Mutating an antibody Fv against a Stage 0 sporulation protein A homolog

Our target is a Stage 0 sporulation protein A homolog from Acetobacterium.

Target sequence: MNNQIACYIADDSSLIRKIMSGICDEMGLSVLAEYENGDSMYESLTMLERTSPDVIFLDINMPGRSGKDLLDLLLDLNPEFIIIIVSSVDDTLLIKECLELGASNFIHKNTGKNAMKEIITTTLKNNGLV

Starting Fv, with heavy (HC) and light (LC) chains each numbered sequentially: VH: QVQLVQSGAEVKKPGSSVKVSCKASGGSLSRSVISWVRQAPGQGLEWMGSILPMYGKTNYAQKFQGRVTITADESTSTAYMELSSLRSEDTAVYYCARLKKHSLAHWGQGTLVTVSS VL: DIQMTQSPSSVSASVGDRVTITCRASQGIRKRLNWYQQKPGKAPKLLIYAAKRLQSGVPSRFSGSGSGTDFTLTISSLQPEDFATYYCQQALRGWTFGQGTKVEIK

Structure prediction before any mutation:
């Protein structure tokens, strides 16, 4: 547990959370928490009620606070967070804006399992975690 | 530049309560986590609790659960820490601090609370 | 709770000395460690966050290192204004300070 890379998953779809959690499990990543909305995740992270993650999988299309606003809040809270955007839409402009704000990478929700693992692995290597 | 200005020193009797204020200048408290840390004479730093005014969320150290209440008034940009059932060992300097980068980057000047009969 | 233990509790040093302070966590905290300096009668001042990142306005003679459970604050060439008490603090889950290390004139 102490040597595992820790993850949070924030997505309002229980199916997507299960798929991402399954990918994390297969990769030996520890999913410490899952959130249906960004505000509850941000609240938890600011108060450190749970163990803080290394990696956050963030759905930018969750209801409530926009994914861009949440990304900015998260990186202001801790610039060491590795944030991988998860999107159901191939919106090149929105993805570009998130990367400019400091997101580490992105995954389209319809991406195949092996390709998702490659994106996650590349992201972890680029951030010195593997 | 954010400044945190705390209320003045207080002398209290055992069994009473104290409420220390922490006013932020130069910005809203809504998105700021304000933490309270105390330091008894000759001792180290001890986290007491925090508030995130945006959601009204508080988190208290287990040691102080039940005795400490942390609140915020966004209209005056002021956070408050109230400690009840005071004992002599609660004599300390009480600091407020603003969270940035998961660190306490901006500190108030401290408020000495002396508990004596 | 995550316990933080500093070593040594005090160090006597001269201006120009290299000073090293260590901090050990009771469990892995990754790089979620902060260092603070406190002078008598003053509020603590943030020096280093995220184990090694220098806070704005902090002189470059201060550096931090470590990950996991073992962390080090180094002052490469001690100056007269560096005589103070130094605290580490974990920020992984909750908030826990070390007990402090006093750096004093030899």
């Amino acid at each position: 547990m102490n040597n595992q890379i820790a993850c949070y998953i924030a997505d309002d779809s229980s199916l997507i959370r299960k798929i991402m959690s399954g990918i994390c499990d297969e990769m030996g990543l520890s999913v410490l928490a899952e959130y249906e909305n960004g505000d509850s995740m941000y609240e938890s992270l600011t108060m450190l009620e749970r163990t803080s993650p290394d990696v956050i999988f963030l759905d930018i299309n969750m209801p409530g606070r926009s994914g861009k606003d949440l990304l900015d809040l998260l990186l202001d809270l801790n610039p060491e967070f590795i944030i991988i955007i998860v999107s159901s839409v191939d919106d090149t402009l929105l993805i570009k804006e998130c990367l400019e704000l400091g997101a580490s990478n992105f995954i389209h929700k319809n991406t195949g399992k092996n390709a998702m693992k490659e994106i996650i692995t590349t992201t972890l290597k680029n951030n010195g975690l593997v | 530049q954010v400044q945190l200005v705390q209320s003045g020193a207080e002398v209290k009797k055992p069994g009473s309560s104290v409420k220390v204020s922490c006013k932020a200048s130069g910005g809203s408290l809504s998105r700021s986590v304000i933490s309270w840390v105390r330091q008894a004479p000759g001792q180290g730093l001890e986290w007491m609790g925090s508030i995130l005014p945006m959601y009204g969320k508080t988190n208290y150290a287990q040691k102080f659960q039940g005795r400490v209440t942390i609140t915020a008034d966004e209209s005056t940009s002021t956070a408050y820490m109230e400690l009840s059932s005071l004992r002599s060992e609660d004599t300390a300097v009480y600091y407020c601090a603003r969270l940035k980068k998961h660190s306490l980057a901006h500190w108030g000047q401290g408020t000495l609370v002396t508990v004596s009969s | 709770d995550i316990q933080m233990t500093q070593s040594p509790s005090s160090v006597s040093a001269s201006v120009g000395d290299r000073v090293t302070i260590t901090c050990r966590a009771s469990q892995g905290i990754r790089k979620r460690l902060n260092w603070y300096q406190q002078k008598p009668g003053k509020a603590p001042k943030l020096l280093i966050y995220a184990a090694k990142r220098l806070q704005s306005g902090v002189p470059s003679r201060f550096s931090g290192s470590g990950s996991g459970t073992d962390f080090t604050l180094t002052i490469s060439s001690l100056q007269p204004e560096d005589f103070a008490t130094y605290y580490c603090q974990q920020a992984l889950r909750g908030w826990t300070f070390g007990q402090g290390t006093k750096v004093e004139i030899k």

Every structure and binding outcome here comes from computation, and none has been measured.

1. We begin with HC K101N + LC R30F. HC K101 makes a backbone hydrogen bond with target L77 and rests on P79, while LC R30 forms a salt bridge with target D54 and hydrogen-bonds to the S52 backbone. Relative to the parent sequence, this variant is predicted to be a much poorer binder. No reliable pose emerges, so we have no new contacts to explain why.

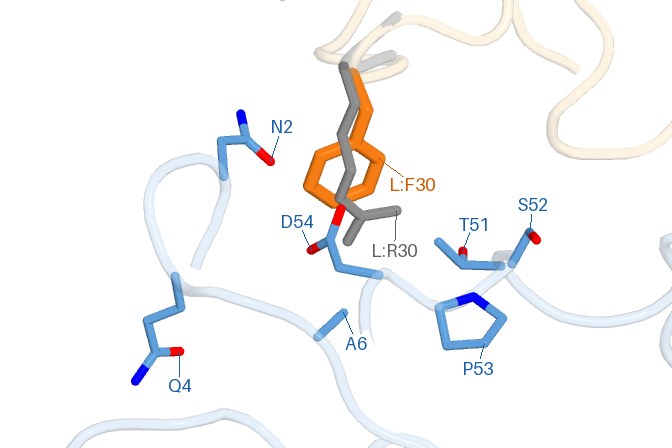
LC R30F, overlaid on the parent's pose near target S52 and D54, with the old side chain gray, the new one orange and the target blue. Dashes in these pictures mark polar contacts in a single prediction; only those that persist from model to model count as bonds in the text.

2. Next is HC V33Y + LC L92W. HC V33 sits against target T46; LC L92 lies on target T51 and pairs backbones with S52. Computed for this pair: far weaker binding. Again the pose is uncertain. One or both aromatic rings may be too bulky.

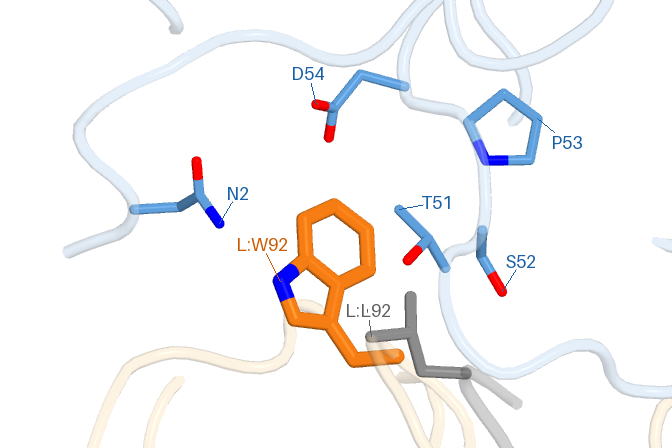
LC L92W beside target T51 and S52.

3. Now take HC Y55L, in CDR-H2. The tyrosine hydrogen-bonds to target D39 and R65 and lies against D39 and E43. Here the prediction is that binding is sharply up. Leucine keeps that packing without the hydrogen bonds, HC M54 settles onto target Y42, and HC K57 loses its salt bridge with target E49. A compact nonpolar side chain probably seats the loop better. This becomes the parent sequence.

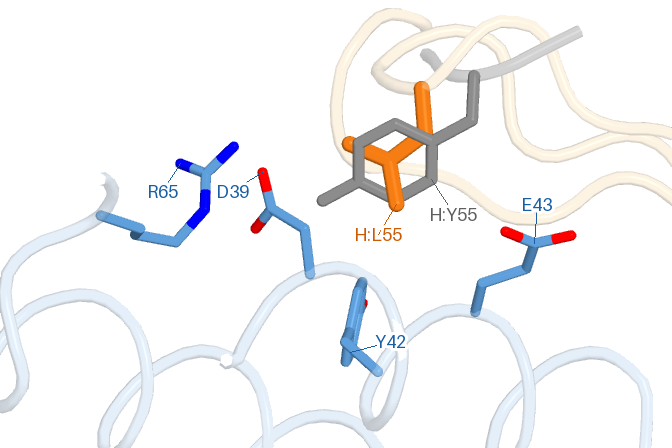
HC Y55L among target D39, Y42, E43 and R65.

4. Consider HC R31A + LC G94V. HC R31, though near the positive target R65, now pairs with D69 and leans on L73; LC G94 shares a backbone hydrogen bond with target L48. The model makes this a much poorer binder than the parent. Alanine holds no lasting contact, and valine keeps the backbone bond, but LC R93 loses its hydrogen bond to target T51. Either the missing arginine or a strained CDR-L3 could be responsible.

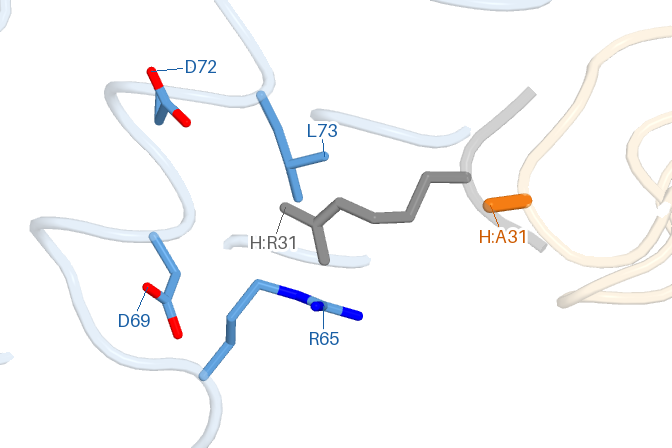
HC R31A near target R65, D69 and L73.

5. We turn to LC L92K, replacing the CDR-L3 leucine that contacts target T51 and S52. Computed result: far weaker binding. Lysine keeps those contacts and even adds a salt bridge with target D54. However, LC R30 trades its bond to the target S52 backbone for N3 and Q4, and LC R93 loses its bond to T51. An extra positive charge among these arginines may disrupt more than it adds.

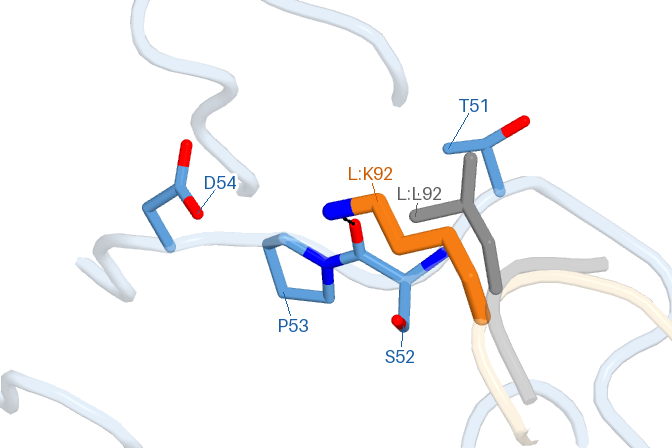
LC L92K with target T51, S52 and D54.

6. In HC S50R + HC L99I, the original serine grazes target M47 and the leucine rests on target L77. The forecast is that binding is sharply down. Arginine hydrogen-bonds to the backbones of target T46 and M47, but HC N59 loses its own bond to M47, and isoleucine hardly reaches L77. The arginine may simply displace a useful partner while the packing loosens.

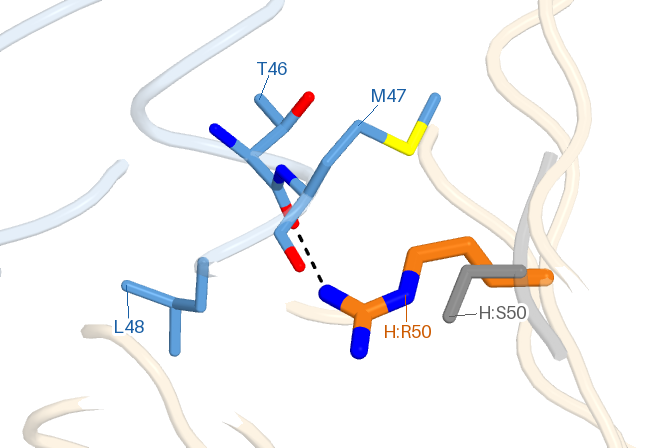
HC S50R facing target T46, M47 and L48.

7. Next comes HC K101H + LC A91V. The lysine contacts target L77 and P79, and the alanine just brushes target L48. Relative to the parent, this is predicted to be a better binder. Histidine keeps both contacts and adds a backbone hydrogen bond with target D76. Valine lightly touches target L48 and S52, and LC L92 gains another bond to S52. Both CDR3 loops may sit more snugly, though we cannot separate the contributions. Both mutations join the parent sequence.

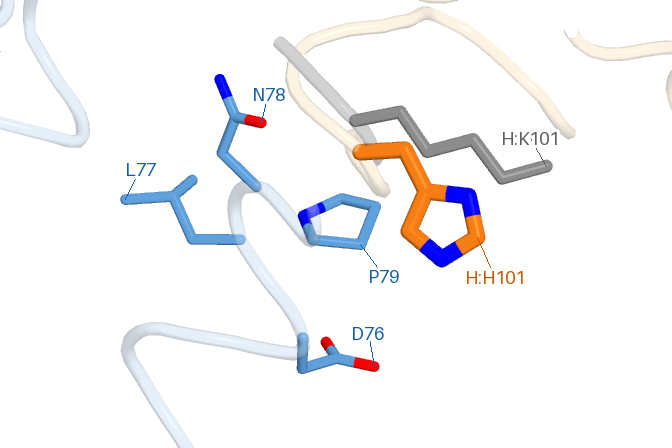
HC K101H along target D76, L77, N78 and P79.

8. With HC K100N + LC R30S, we replace the salt-bridge partners of target D76 and D54, respectively. Computed for this variant: weaker binding. Asparagine bonds to the D76 backbone, and serine scarcely reaches D54. LC R32 takes over the bridge to D54, which may cushion the loss of two charge pairs.

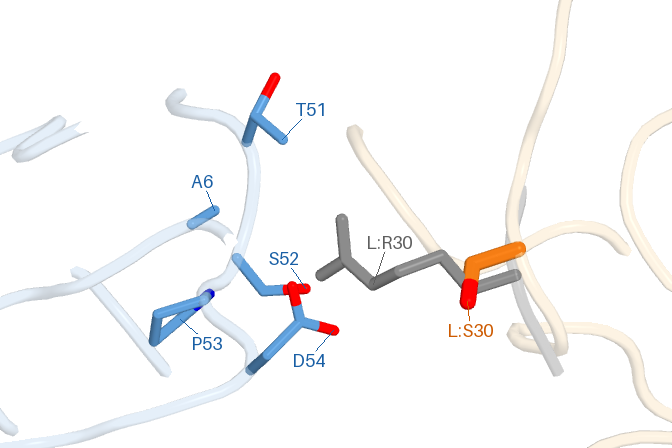
LC R30S near target S52 and D54.

9. Now we try HC L55K + LC W95T. The leucine lies against target D39 and E43, and the tryptophan against target L48. The prediction is that binding drops steeply. Lysine pairs with E43 but leaves D39, threonine only skims L48, and HC R31 lets go of target D69 and L73. One new salt bridge apparently cannot repay so much lost contact.

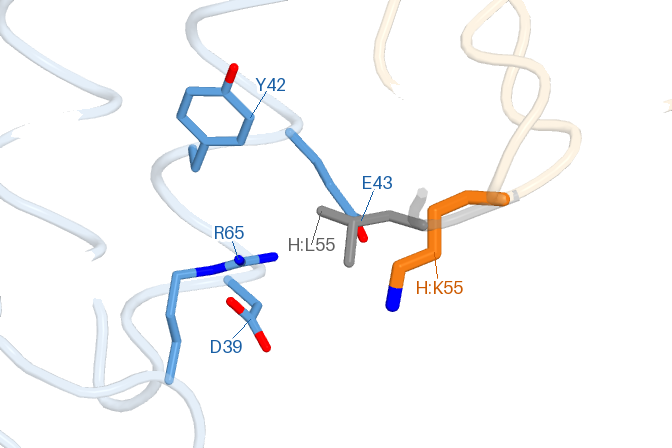
HC L55K near target D39, Y42 and E43.

10. Take HC L99S + LC L92M. HC L99 now only grazes target T46 and L77, while LC L92 holds target T51 and S52. We get a much poorer predicted binder. Methionine preserves the local contacts, but serine makes no stable ones; HC V33 slides from target T46 to M47, and HC R31 again releases target D69 and L73. Perhaps HC L99 helps support the heavy-chain loops.

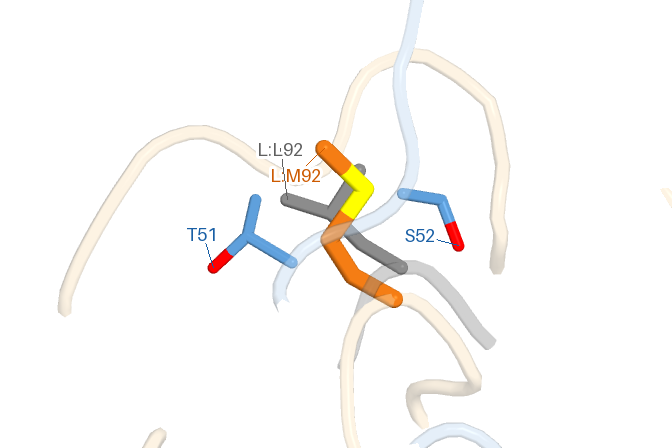
LC L92M against target T51 and S52.

11. Next is HC K100R + LC V91I. The lysine pairs with target D76, and the valine lightly touches target L48 and S52. Computed outcome: weaker binding. Both replacements keep these contacts, while LC R30 shifts a hydrogen bond from the target S52 backbone to Q4. The contacts offer little explanation.

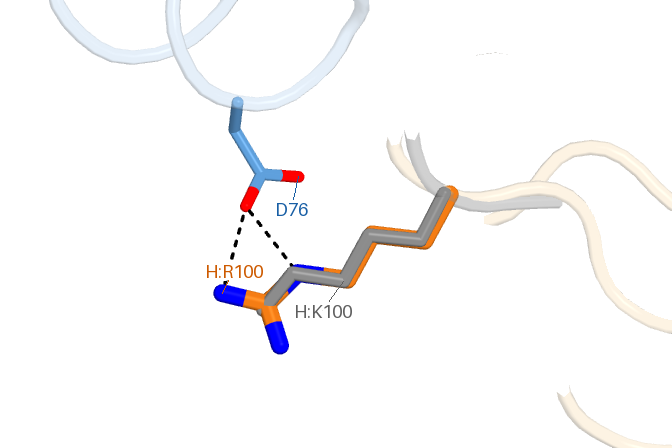
HC K100R beside target D76.

12. HC K100D changes that same lysine, the partner of target D76, on its own. The model's call is that binding is sharply down. Aspartate makes only marginal contact with D76, HC H101 loses its backbone bond there, and HC H102 loses target N78. Repulsion between the two acids probably loosens CDR-H3.

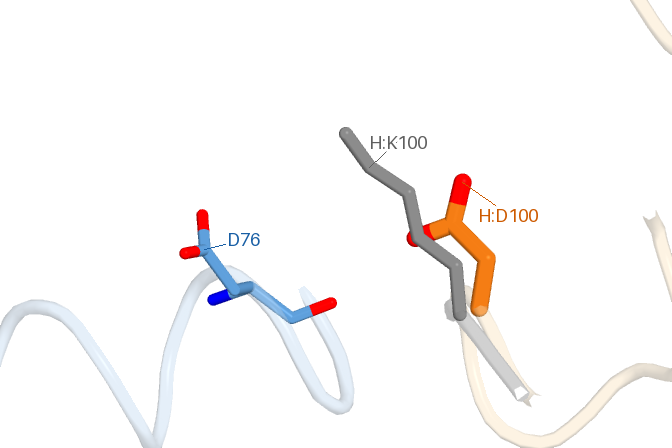
HC K100D beside target D76.

13. In HC L52E + LC G94F, the original leucine rests on target Y42, and the glycine bonds to the target L48 backbone. This is predicted to be a much poorer binder than the parent. Phenylalanine keeps the bond and reaches target E49, but glutamate leaves Y42, as does HC M54. An acid plausibly fits badly in a nonpolar cluster near target E43, though the phenylalanine may also contribute.

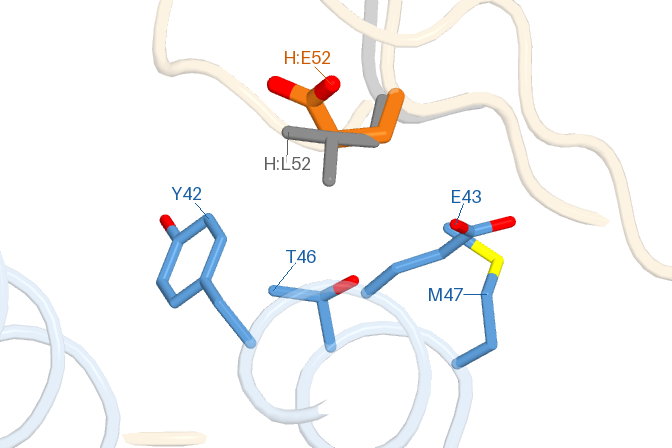
HC L52E among target Y42, E43, T46 and M47.

14. Consider LC R30Y + LC Y49L. The arginine binds target S52 and D54, and the framework tyrosine brushes target P79. Computed for this pair: far weaker binding. The new tyrosine lies on target N3, and leucine has no persistent contact. LC R32 picks up D54 and the S52 backbone, but that seems insufficient compensation.

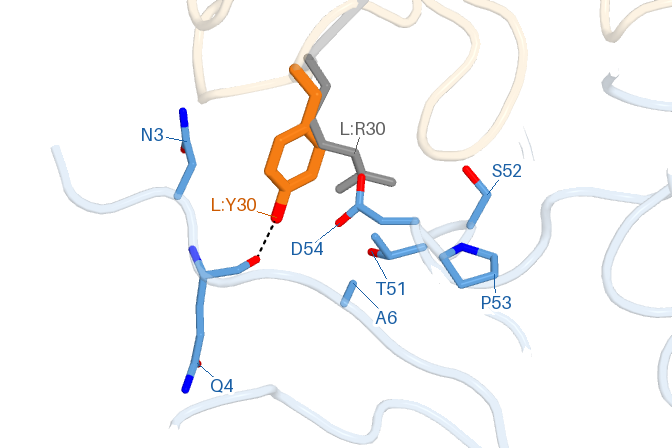
LC R30Y near target N3, S52 and D54.

15. We come to HC L55K + LC R30T. The leucine contacts target D39 and E43, and the arginine target S52 and D54. The prediction is that binding falls steeply. Threonine hardly reaches D54, and lysine again pairs with E43. As in variant 9, HC L52 leaves target Y42 and HC R31 leaves D69 and L73, suggesting that the shared lysine shifts the heavy chain.

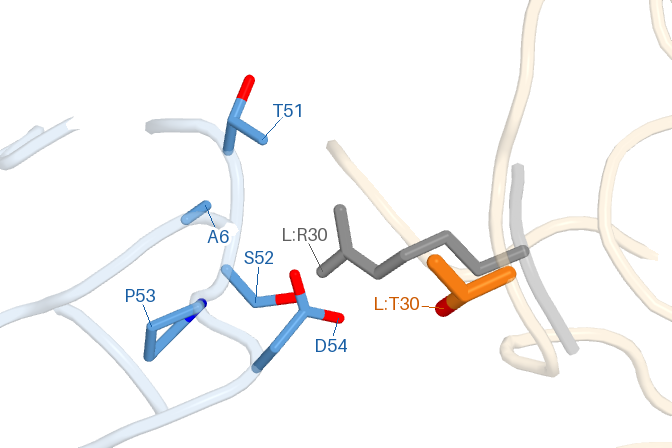
LC R30T near target S52 and D54.

The best design is therefore variant 7, carrying HC Y55L + HC K101H + LC A91V. It is predicted to bind far better than the starting Fv, with a confidently modelled interface.

Final sequence: VH: QVQLVQSGAEVKKPGSSVKVSCKASGGSLSRSVISWVRQAPGQGLEWMGSILPMLGKTNYAQKFQGRVTITADESTSTAYMELSSLRSEDTAVYYCARLKHHSLAHWGQGTLVTVSS VL: DIQMTQSPSSVSASVGDRVTITCRASQGIRKRLNWYQQKPGKAPKLLIYAAKRLQSGVPSRFSGSGSGTDFTLTISSLQPEDFATYYCQQVLRGWTFGQGTKVEIK

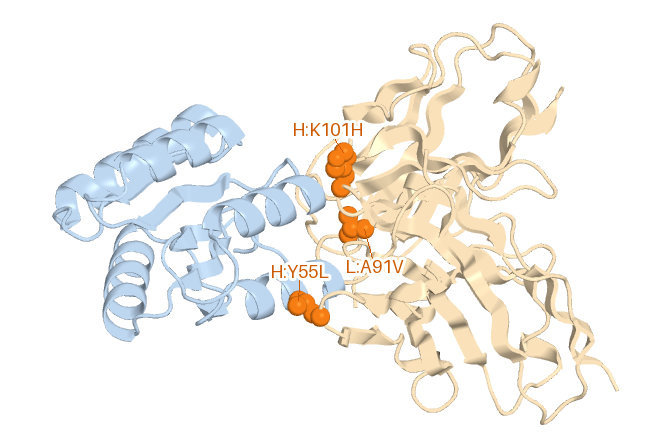
The whole final complex, with the target pale blue, the binder pale orange and the mutated side chains as orange spheres.

So what does this target want? The predictions favor nonpolar packing on the helix bearing target D39, Y42 and E43, supplied by HC L52, M54 and especially L55. They favor positive side chains at particular acids: HC R31 at target D69, HC K100 at D76, and LC R30 at D54. HC H101 and H102 hold the backbone around target L77, while LC L92, R93, G94 and W95 follow the stretch from target L48 to S52. Histidine at HC 101 and valine at LC 91 are favored as a pair.

The predictions argue most directly against an acid at HC 100 and a lysine at LC 92. Paired mutations also caution against lysine at HC 55, enlarging LC G94, and replacing HC L99 or LC R30. On this modelled surface, a new salt bridge is a poor trade when it unsettles the neighboring contacts.